The target is an SCP2 sterol-binding domain-containing protein from Deinococcus, possibly just one domain of the full protein.

Target sequence: MSPYRDAAHLQAILERVFRRGYAGDEAGLILRQRLAVAFVISDPDLHARVDGRDGQTVQVTFGPEAASLPADLTFRMAGDAAHPFWLGELNPMTAMTQGRLRIGGSLIRAIALSPTLPHLQRAYREEYAASPGRETVR

The binder is a nanobody, and both chains are numbered sequentially as shown, not by an antibody scheme.

Starting sequence: QVQLVEYGGGSVQAGGYLRLSCVASGSTSSILAYGWYRQAPGKERELVASILSLGIREYADSVKGRFTISRDNAKNTVYLQMNSLKPEDTAVYYCAAITGWGSAKEYWGQGTQVTVSS

A model of the two together, with the target as the first chain:
Amino acid sequence: MSPYRDAAHLQAILERVFRRGYAGDEAGLILRQRLAVAFVISDPDLHARVDGRDGQTVQVTFGPEAASLPADLTFRMAGDAAHPFWLGELNPMTAMTQGRLRIGGSLIRAIALSPTLPHLQRAYREEYAASPGRETVR
Amino acid sequence: QVQLVEYGGGSVQAGGYLRLSCVASGSTSSILAYGWYRQAPGKERELVASILSLGIREYADSVKGRFTISRDNAKNTVYLQMNSLKPEDTAVYYCAAITGWGSAKEYWGQGTQVTVSS
């Protein structure tokens, strides 16, 4: 049913994804725009925050620490939407219309930041394949 | 490839109004959103208003109720109606266009000066 065993499973995957995804040149966009981006997942519950606000380094936090800090953009979704989103299978505009994705903050800013997504999604596909949920293997 | 040109900047007294226009040319069918940004001397560029292809409009808190973004698709033109202008609105105003989700490219105009005197 759930693509994730629990919040720790999801966090481990996203830690590796963000480490790969914000290495090198891909960090440039969030740093140039000095943005903090939050991902708020339910079922399992997980708050993740990617912080480029100092313009120099990307910092990633999870859990209550992440939830206590402000974000310029927030992506809210349940785990069953988070999985196809990170796989690159969920159209964000359709998902918002269906109530499966809510974006807090400026939509034009979210679109402008979206060129970082394909690289993150490639990392996600690889990292999830290396550590799948119990039900994704036949 | 998209080119953007802003029109309508100028000087007005506080309480006055101006209407900015942004004319787009080139591959305009690929544009997902337009935005108006402004940059005052010594400050970072900030989003003022945006309009998405679906008609969703967004405004910075500082301009809500005073500014209105709109567009005329037949003319490939986006407007910013600025009412009840304040000296704090003094800035260079830029039009931007953003294409696509996931592969977005940003296109910018050259900017138009708006000066509001008290």

The site on the target is a largely nonpolar helical face (M93, M96, T97 and the stretch from L107 to P115), next to a strand (R102 to G104) and a short loop (G105, S106). At the start, the nanobody's three CDRs and its framework residue L47 gather around target L107, I108 and I111. All structures and binding outcomes here are computer predictions, not measurements. Each round is compared with the parent sequence, the best design up to that point.

Round 1 is L32F+I56V. Binder L32 in CDR1 rests on target I111, and I56 in CDR2 on target L107. The variant is predicted to bind worse, and its position on the target is uncertain. The ring may be too bulky or the valine too short, but the two swaps cannot be separated.

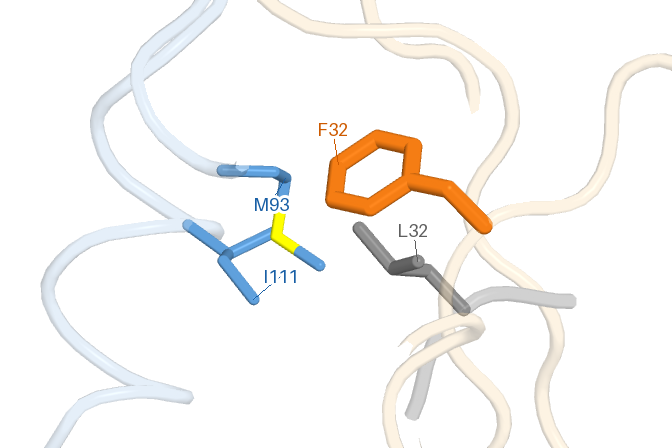
L32F near target M93 and I111, with the old side chain gray, the new one orange and target residues blue. The close-ups each come from a single predicted structure, whose polar contacts are dashed; the text follows the consensus of the predictions, so the two can differ.

Round 2 is E58M+I98L. Binder E58 in CDR2 lies against target S106 and L107, hydrogen bonding to the serine and to the leucine's backbone, while I98 in CDR3 covers target I108, I111 and A112. This pair is also predicted to bind worse, with no reliable placement. Methionine cannot reproduce the carboxylate's hydrogen bonds, a plausible cost, though the leucine may contribute.

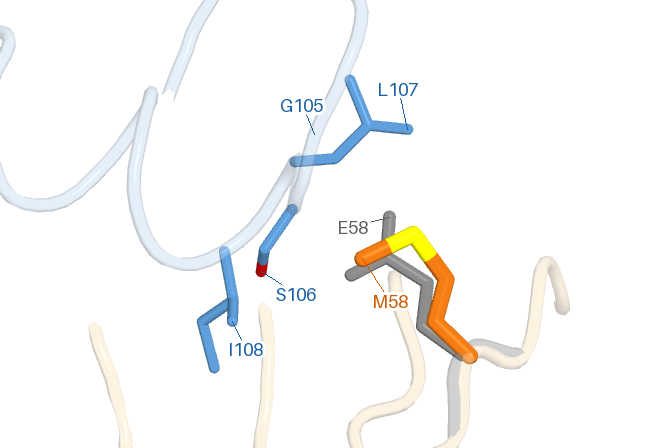
E58M, laid onto the parent's pose, beside target G105, S106, L107 and I108.

Round 3 tries L54N in CDR2, where the leucine only grazes target M93. The variant is predicted to bind better and becomes the parent sequence. Binder N54 and L52 both now pack against M93, although E58 loses its hydrogen bond to target S106. A smaller, polar residue may let the loop settle closer to the methionine.

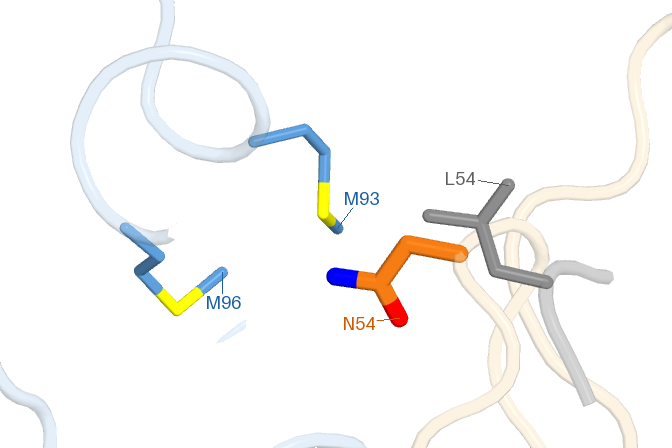
L54N near target M93 and M96.

Round 4 is E58N alone. The glutamate still touches target S106 and L107 and accepts a hydrogen bond from the L107 backbone. With asparagine, the design is predicted to bind far worse and finds no dependable pose. Polarity alone seems insufficient, and the position probably needs glutamate's reach, its charge or both.

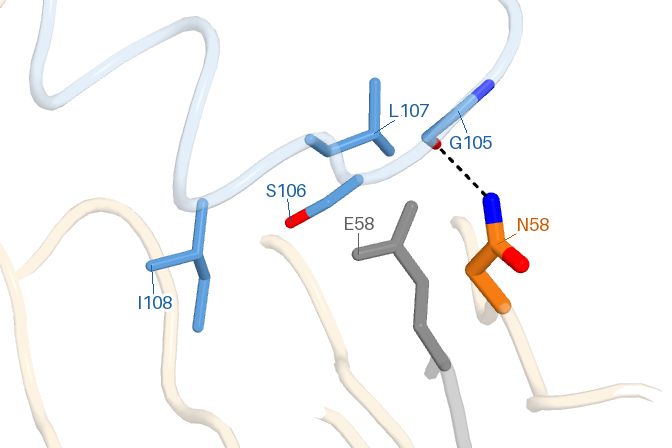
E58N beside target G105, S106, L107 and I108.

Round 5 makes two CDR3 swaps, I98Y+W101L. Binder I98 sits on target I108, I111 and A112, and W101 spreads across target P92, A110, I111, S114 and L117. The result is predicted to bind worse. Y98 keeps the isoleucine's partners, but L101 reaches only P92 and L117, and the backbone of binder G102 loses a hydrogen bond to target S114. Giving up the broad indole ring is a likely cause, though neither swap is tested alone.

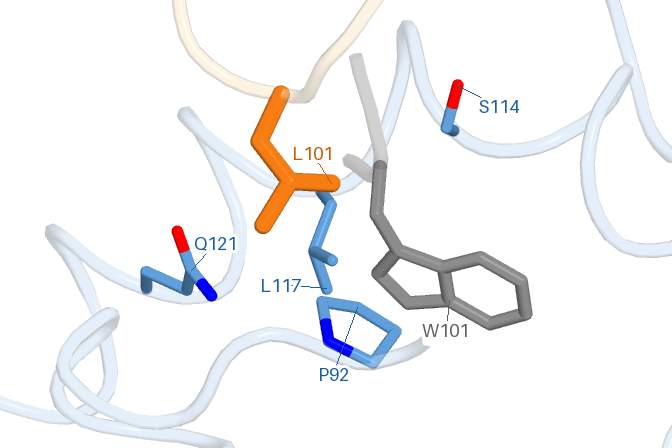
W101L, with the old binder laid onto the new pose, near target P92, S114, L117 and Q121.

Round 6 is G102S, at the CDR3 glycine whose backbone hydrogen bonds to target S114. The serine version is predicted to bind worse and cannot be placed with confidence. The loop may need a backbone shape that glycine adopts easily, or it may lack room for a side chain.

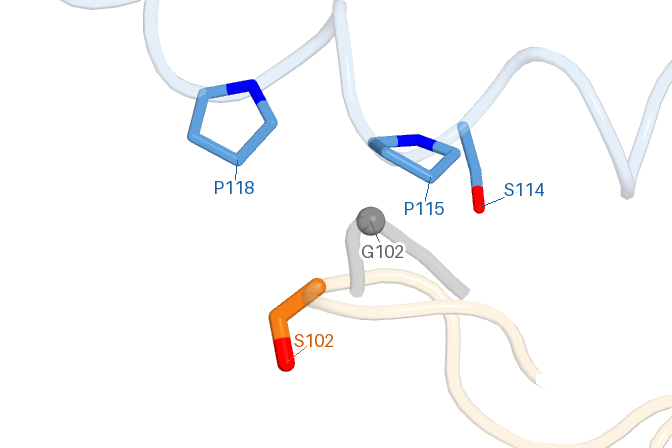
G102S near target S114, P115 and P118.

Round 7, I98V, shortens the binder side chain lying on target I108, I111 and A112. Predicted binding is about the same, so the parent sequence stays. Valine keeps those contacts, and binder E106 now touches A112. A smaller beta-branched residue appears sufficient for this nonpolar patch.

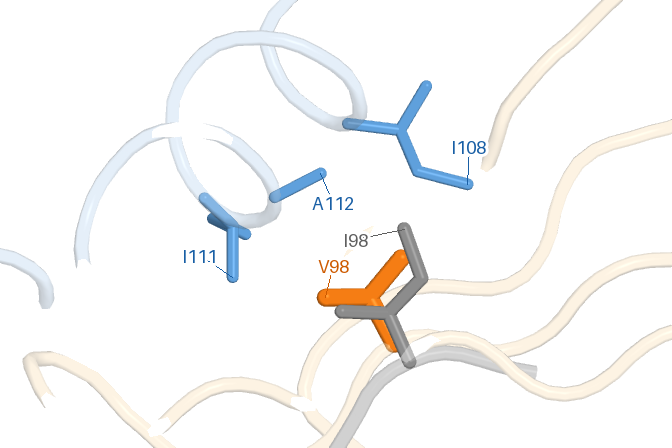
I98V against target I108, I111 and A112.

Round 8 is G35D in CDR1, where the glycine is only just in reach of target I108. This design is predicted to bind better and is carried forward. D35 hydrogen bonds to target S106 and packs against I108. In the binder's framework, Y37 also bonds to S106, and L47 gains contact with target G105 and S106. Polar anchoring on this loop seems to outweigh the contacts that binder W101 and A104 lose with target L117 and P115, respectively.

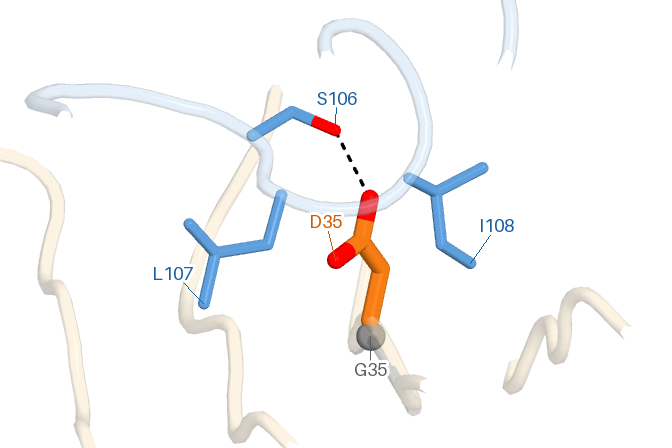
G35D, with the old binder laid onto the new pose, beside target S106, L107 and I108.

Round 9 combines I98L+G102N. Binder I98 still covers target I108, I111 and A112, while G102 now merely brushes target S114 and P115. The combination is predicted to bind worse. L98 no longer reaches A112, and N102 has only a faint contact with P115. Leucine's different branching, the loss of glycine's flexibility or both could be responsible.

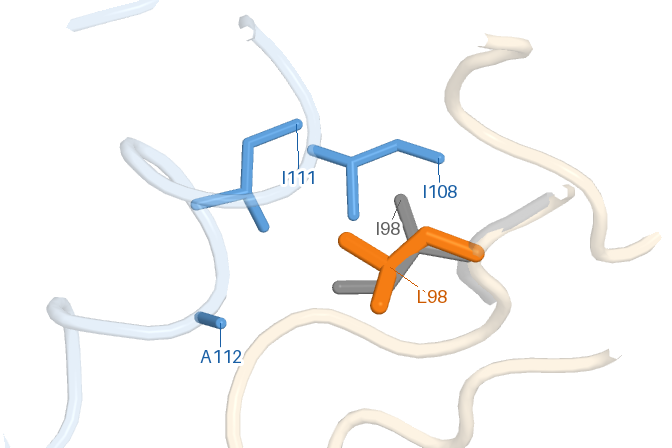
I98L near target I108, I111 and A112.

Round 10 is I56L, at a binder residue that by now leans on target M96. Modest as the swap is, the design is predicted to bind far worse. Leucine still packs on M96, so the contacts do not explain the drop. Isoleucine's beta branch may help hold CDR2 in shape.

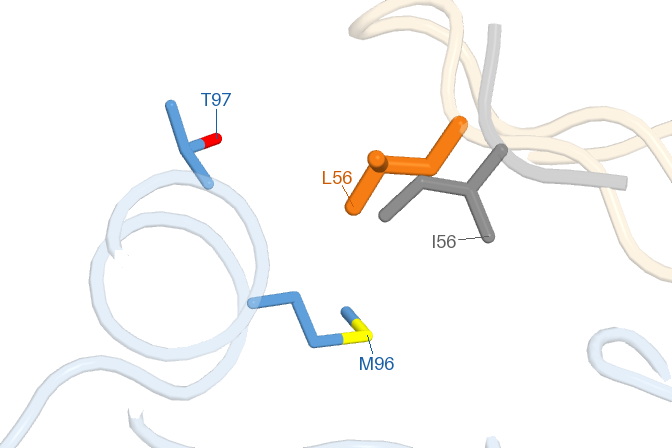
I56L near target M96 and T97.

Round 11 is L32K+R57T. Binder L32 packs against target I111, and R57 in CDR2 has no lasting contact with the target. The pair is predicted to bind better, and both swaps enter the parent sequence. K32 only skims I111 and T57 stays clear of the target, so no new contact accounts for the gain. Close nonpolar packing at binder position 32 appears dispensable, but neither swap can take the credit alone.

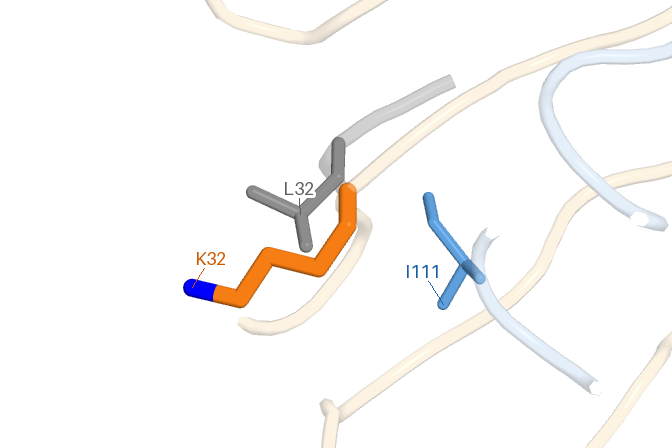
L32K near target I111.

Round 12 tries S30G, at a CDR1 serine with no stable target contact. Predicted binding is essentially unchanged, and the swap is not kept. Glycine makes no steady contact either, as expected for a position outside the interface.

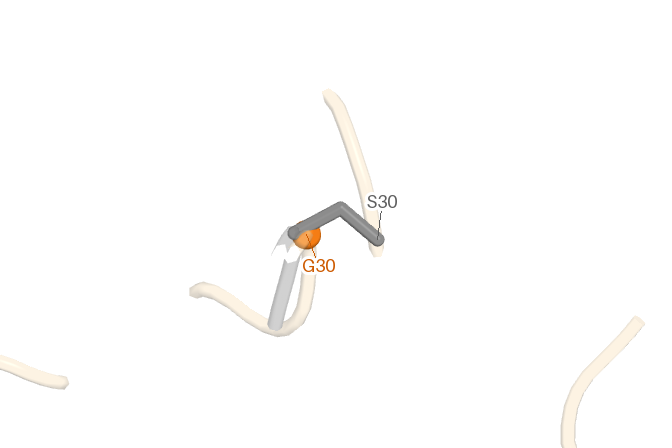
S30G, with no target residue close enough to be drawn.

Round 13 is S50T+A97F. Binder S50 in CDR2 touches target L107 and hydrogen bonds to its backbone, while A97 in CDR3 lightly contacts target I108. Together the swaps give a design predicted to bind far worse. T50 keeps the hydrogen bond and adds contact with target S106, F97 still hardly meets I108, and binder E58 loses its packing on L107. These small shifts explain little, though added bulk at either position may disturb the nanobody's binding face.

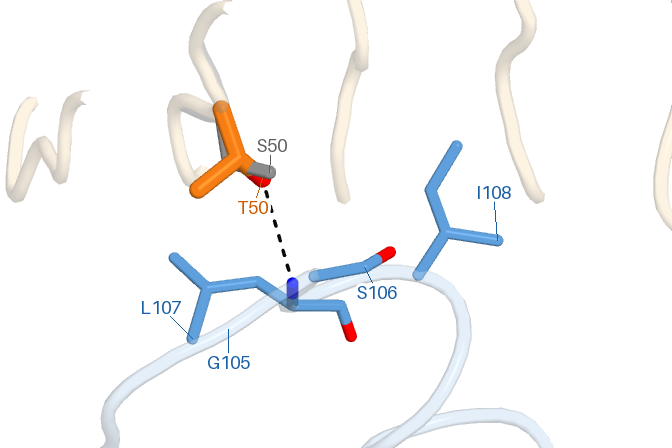
S50T beside target G105, S106, L107 and I108.

Round 14 is I51T+S53T, both in CDR2. Binder I51 has only glancing contact with target L107, and S53 has no consistent partner. The variant is predicted to bind better and takes over as the parent sequence. The threonines leave those contacts as they were. Any benefit is probably indirect, perhaps through the positioning of binder L52 between them, and cannot be assigned to one swap.

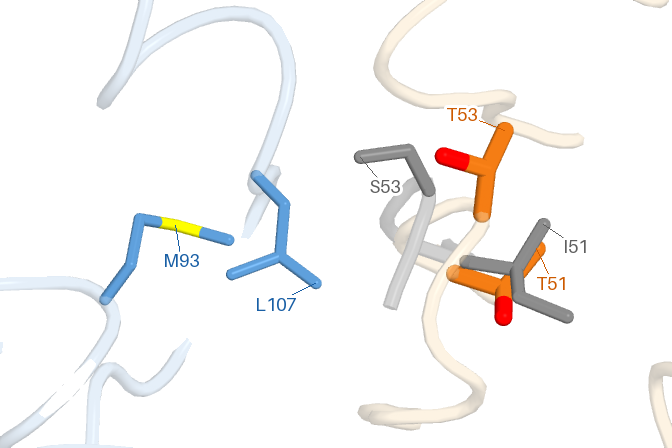
I51T+S53T near target M93 and L107.

Round 15 is D35Y, replacing the binder aspartate that hydrogen bonds to target S106 and packs on I108. The tyrosine design is predicted to bind far worse, and its pose is unresolved. A large ring probably cannot fit where a short carboxylate meets the serine. Of glycine, aspartate and tyrosine, the predictions favor aspartate here.

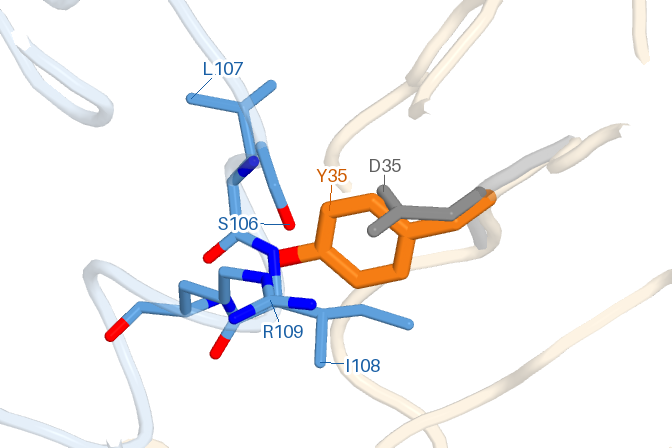
D35Y, laid onto the parent's pose, beside target S106, L107, I108 and R109.

Round 16 is A96I+G102F in CDR3. Binder A96 is in marginal contact with target I108, as G102 is with target P115. This variant is predicted to bind far worse. I96 now packs on I108 and F102 on target S114, but binder Y37 loses its hydrogen bond to target S106. The extra bulk may push the binder off its polar anchor, with either swap a possible cause.

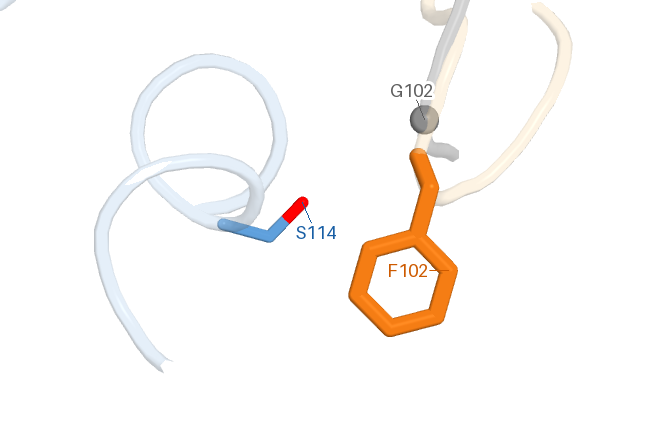
G102F near target S114.

The best design overall is the one from round 14, carrying L32K+G35D+I51T+S53T+L54N+R57T. It is predicted to bind far better than the starting nanobody, and its interface is modelled with confidence.

Final sequence: QVQLVEYGGGSVQAGGYLRLSCVASGSTSSIKAYDWYRQAPGKERELVASTLTNGITEYADSVKGRFTISRDNAKNTVYLQMNSLKPEDTAVYYCAAITGWGSAKEYWGQGTQVTVSS

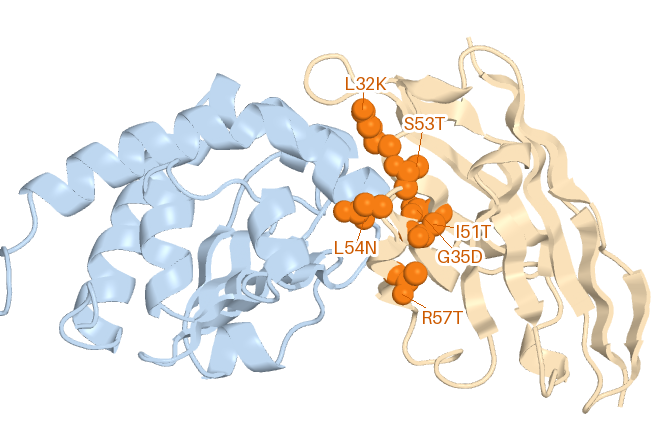
The whole final complex, with the target pale blue, the binder pale orange and side chains that differ from the start as orange spheres.

Against this target, the predictions favor compact polar side chains at the loop and well-fitted nonpolar ones on the helices. Binder D35 and Y37 hydrogen bond to target S106, S50 bonds to the backbone of target L107, and L47 rests on target G105 and S106. Binder position 58 favors a long acidic residue, which in the final model forms a salt bridge with target R102 and packs on I103.

On the helices, binder L52 covers target M93, M96 and L107, and I56 meets M96. Binder position 98 suits isoleucine or valine over target I108, I111 and A112, with binder E106 also touching I108, while the broad ring of W101 spans target M93 and I111. At the rim, the predictions favor asparagine over leucine at binder position 54, and polar residues are accepted at 32 and 51.

The predictions argue against a bulky ring at binder position 35, leucine at 56 and a shorter, neutral residue at 58. Every design that replaces binder G102 is also predicted to bind worse, as are those that enlarge binder A96 or A97, although most of that evidence comes from paired swaps.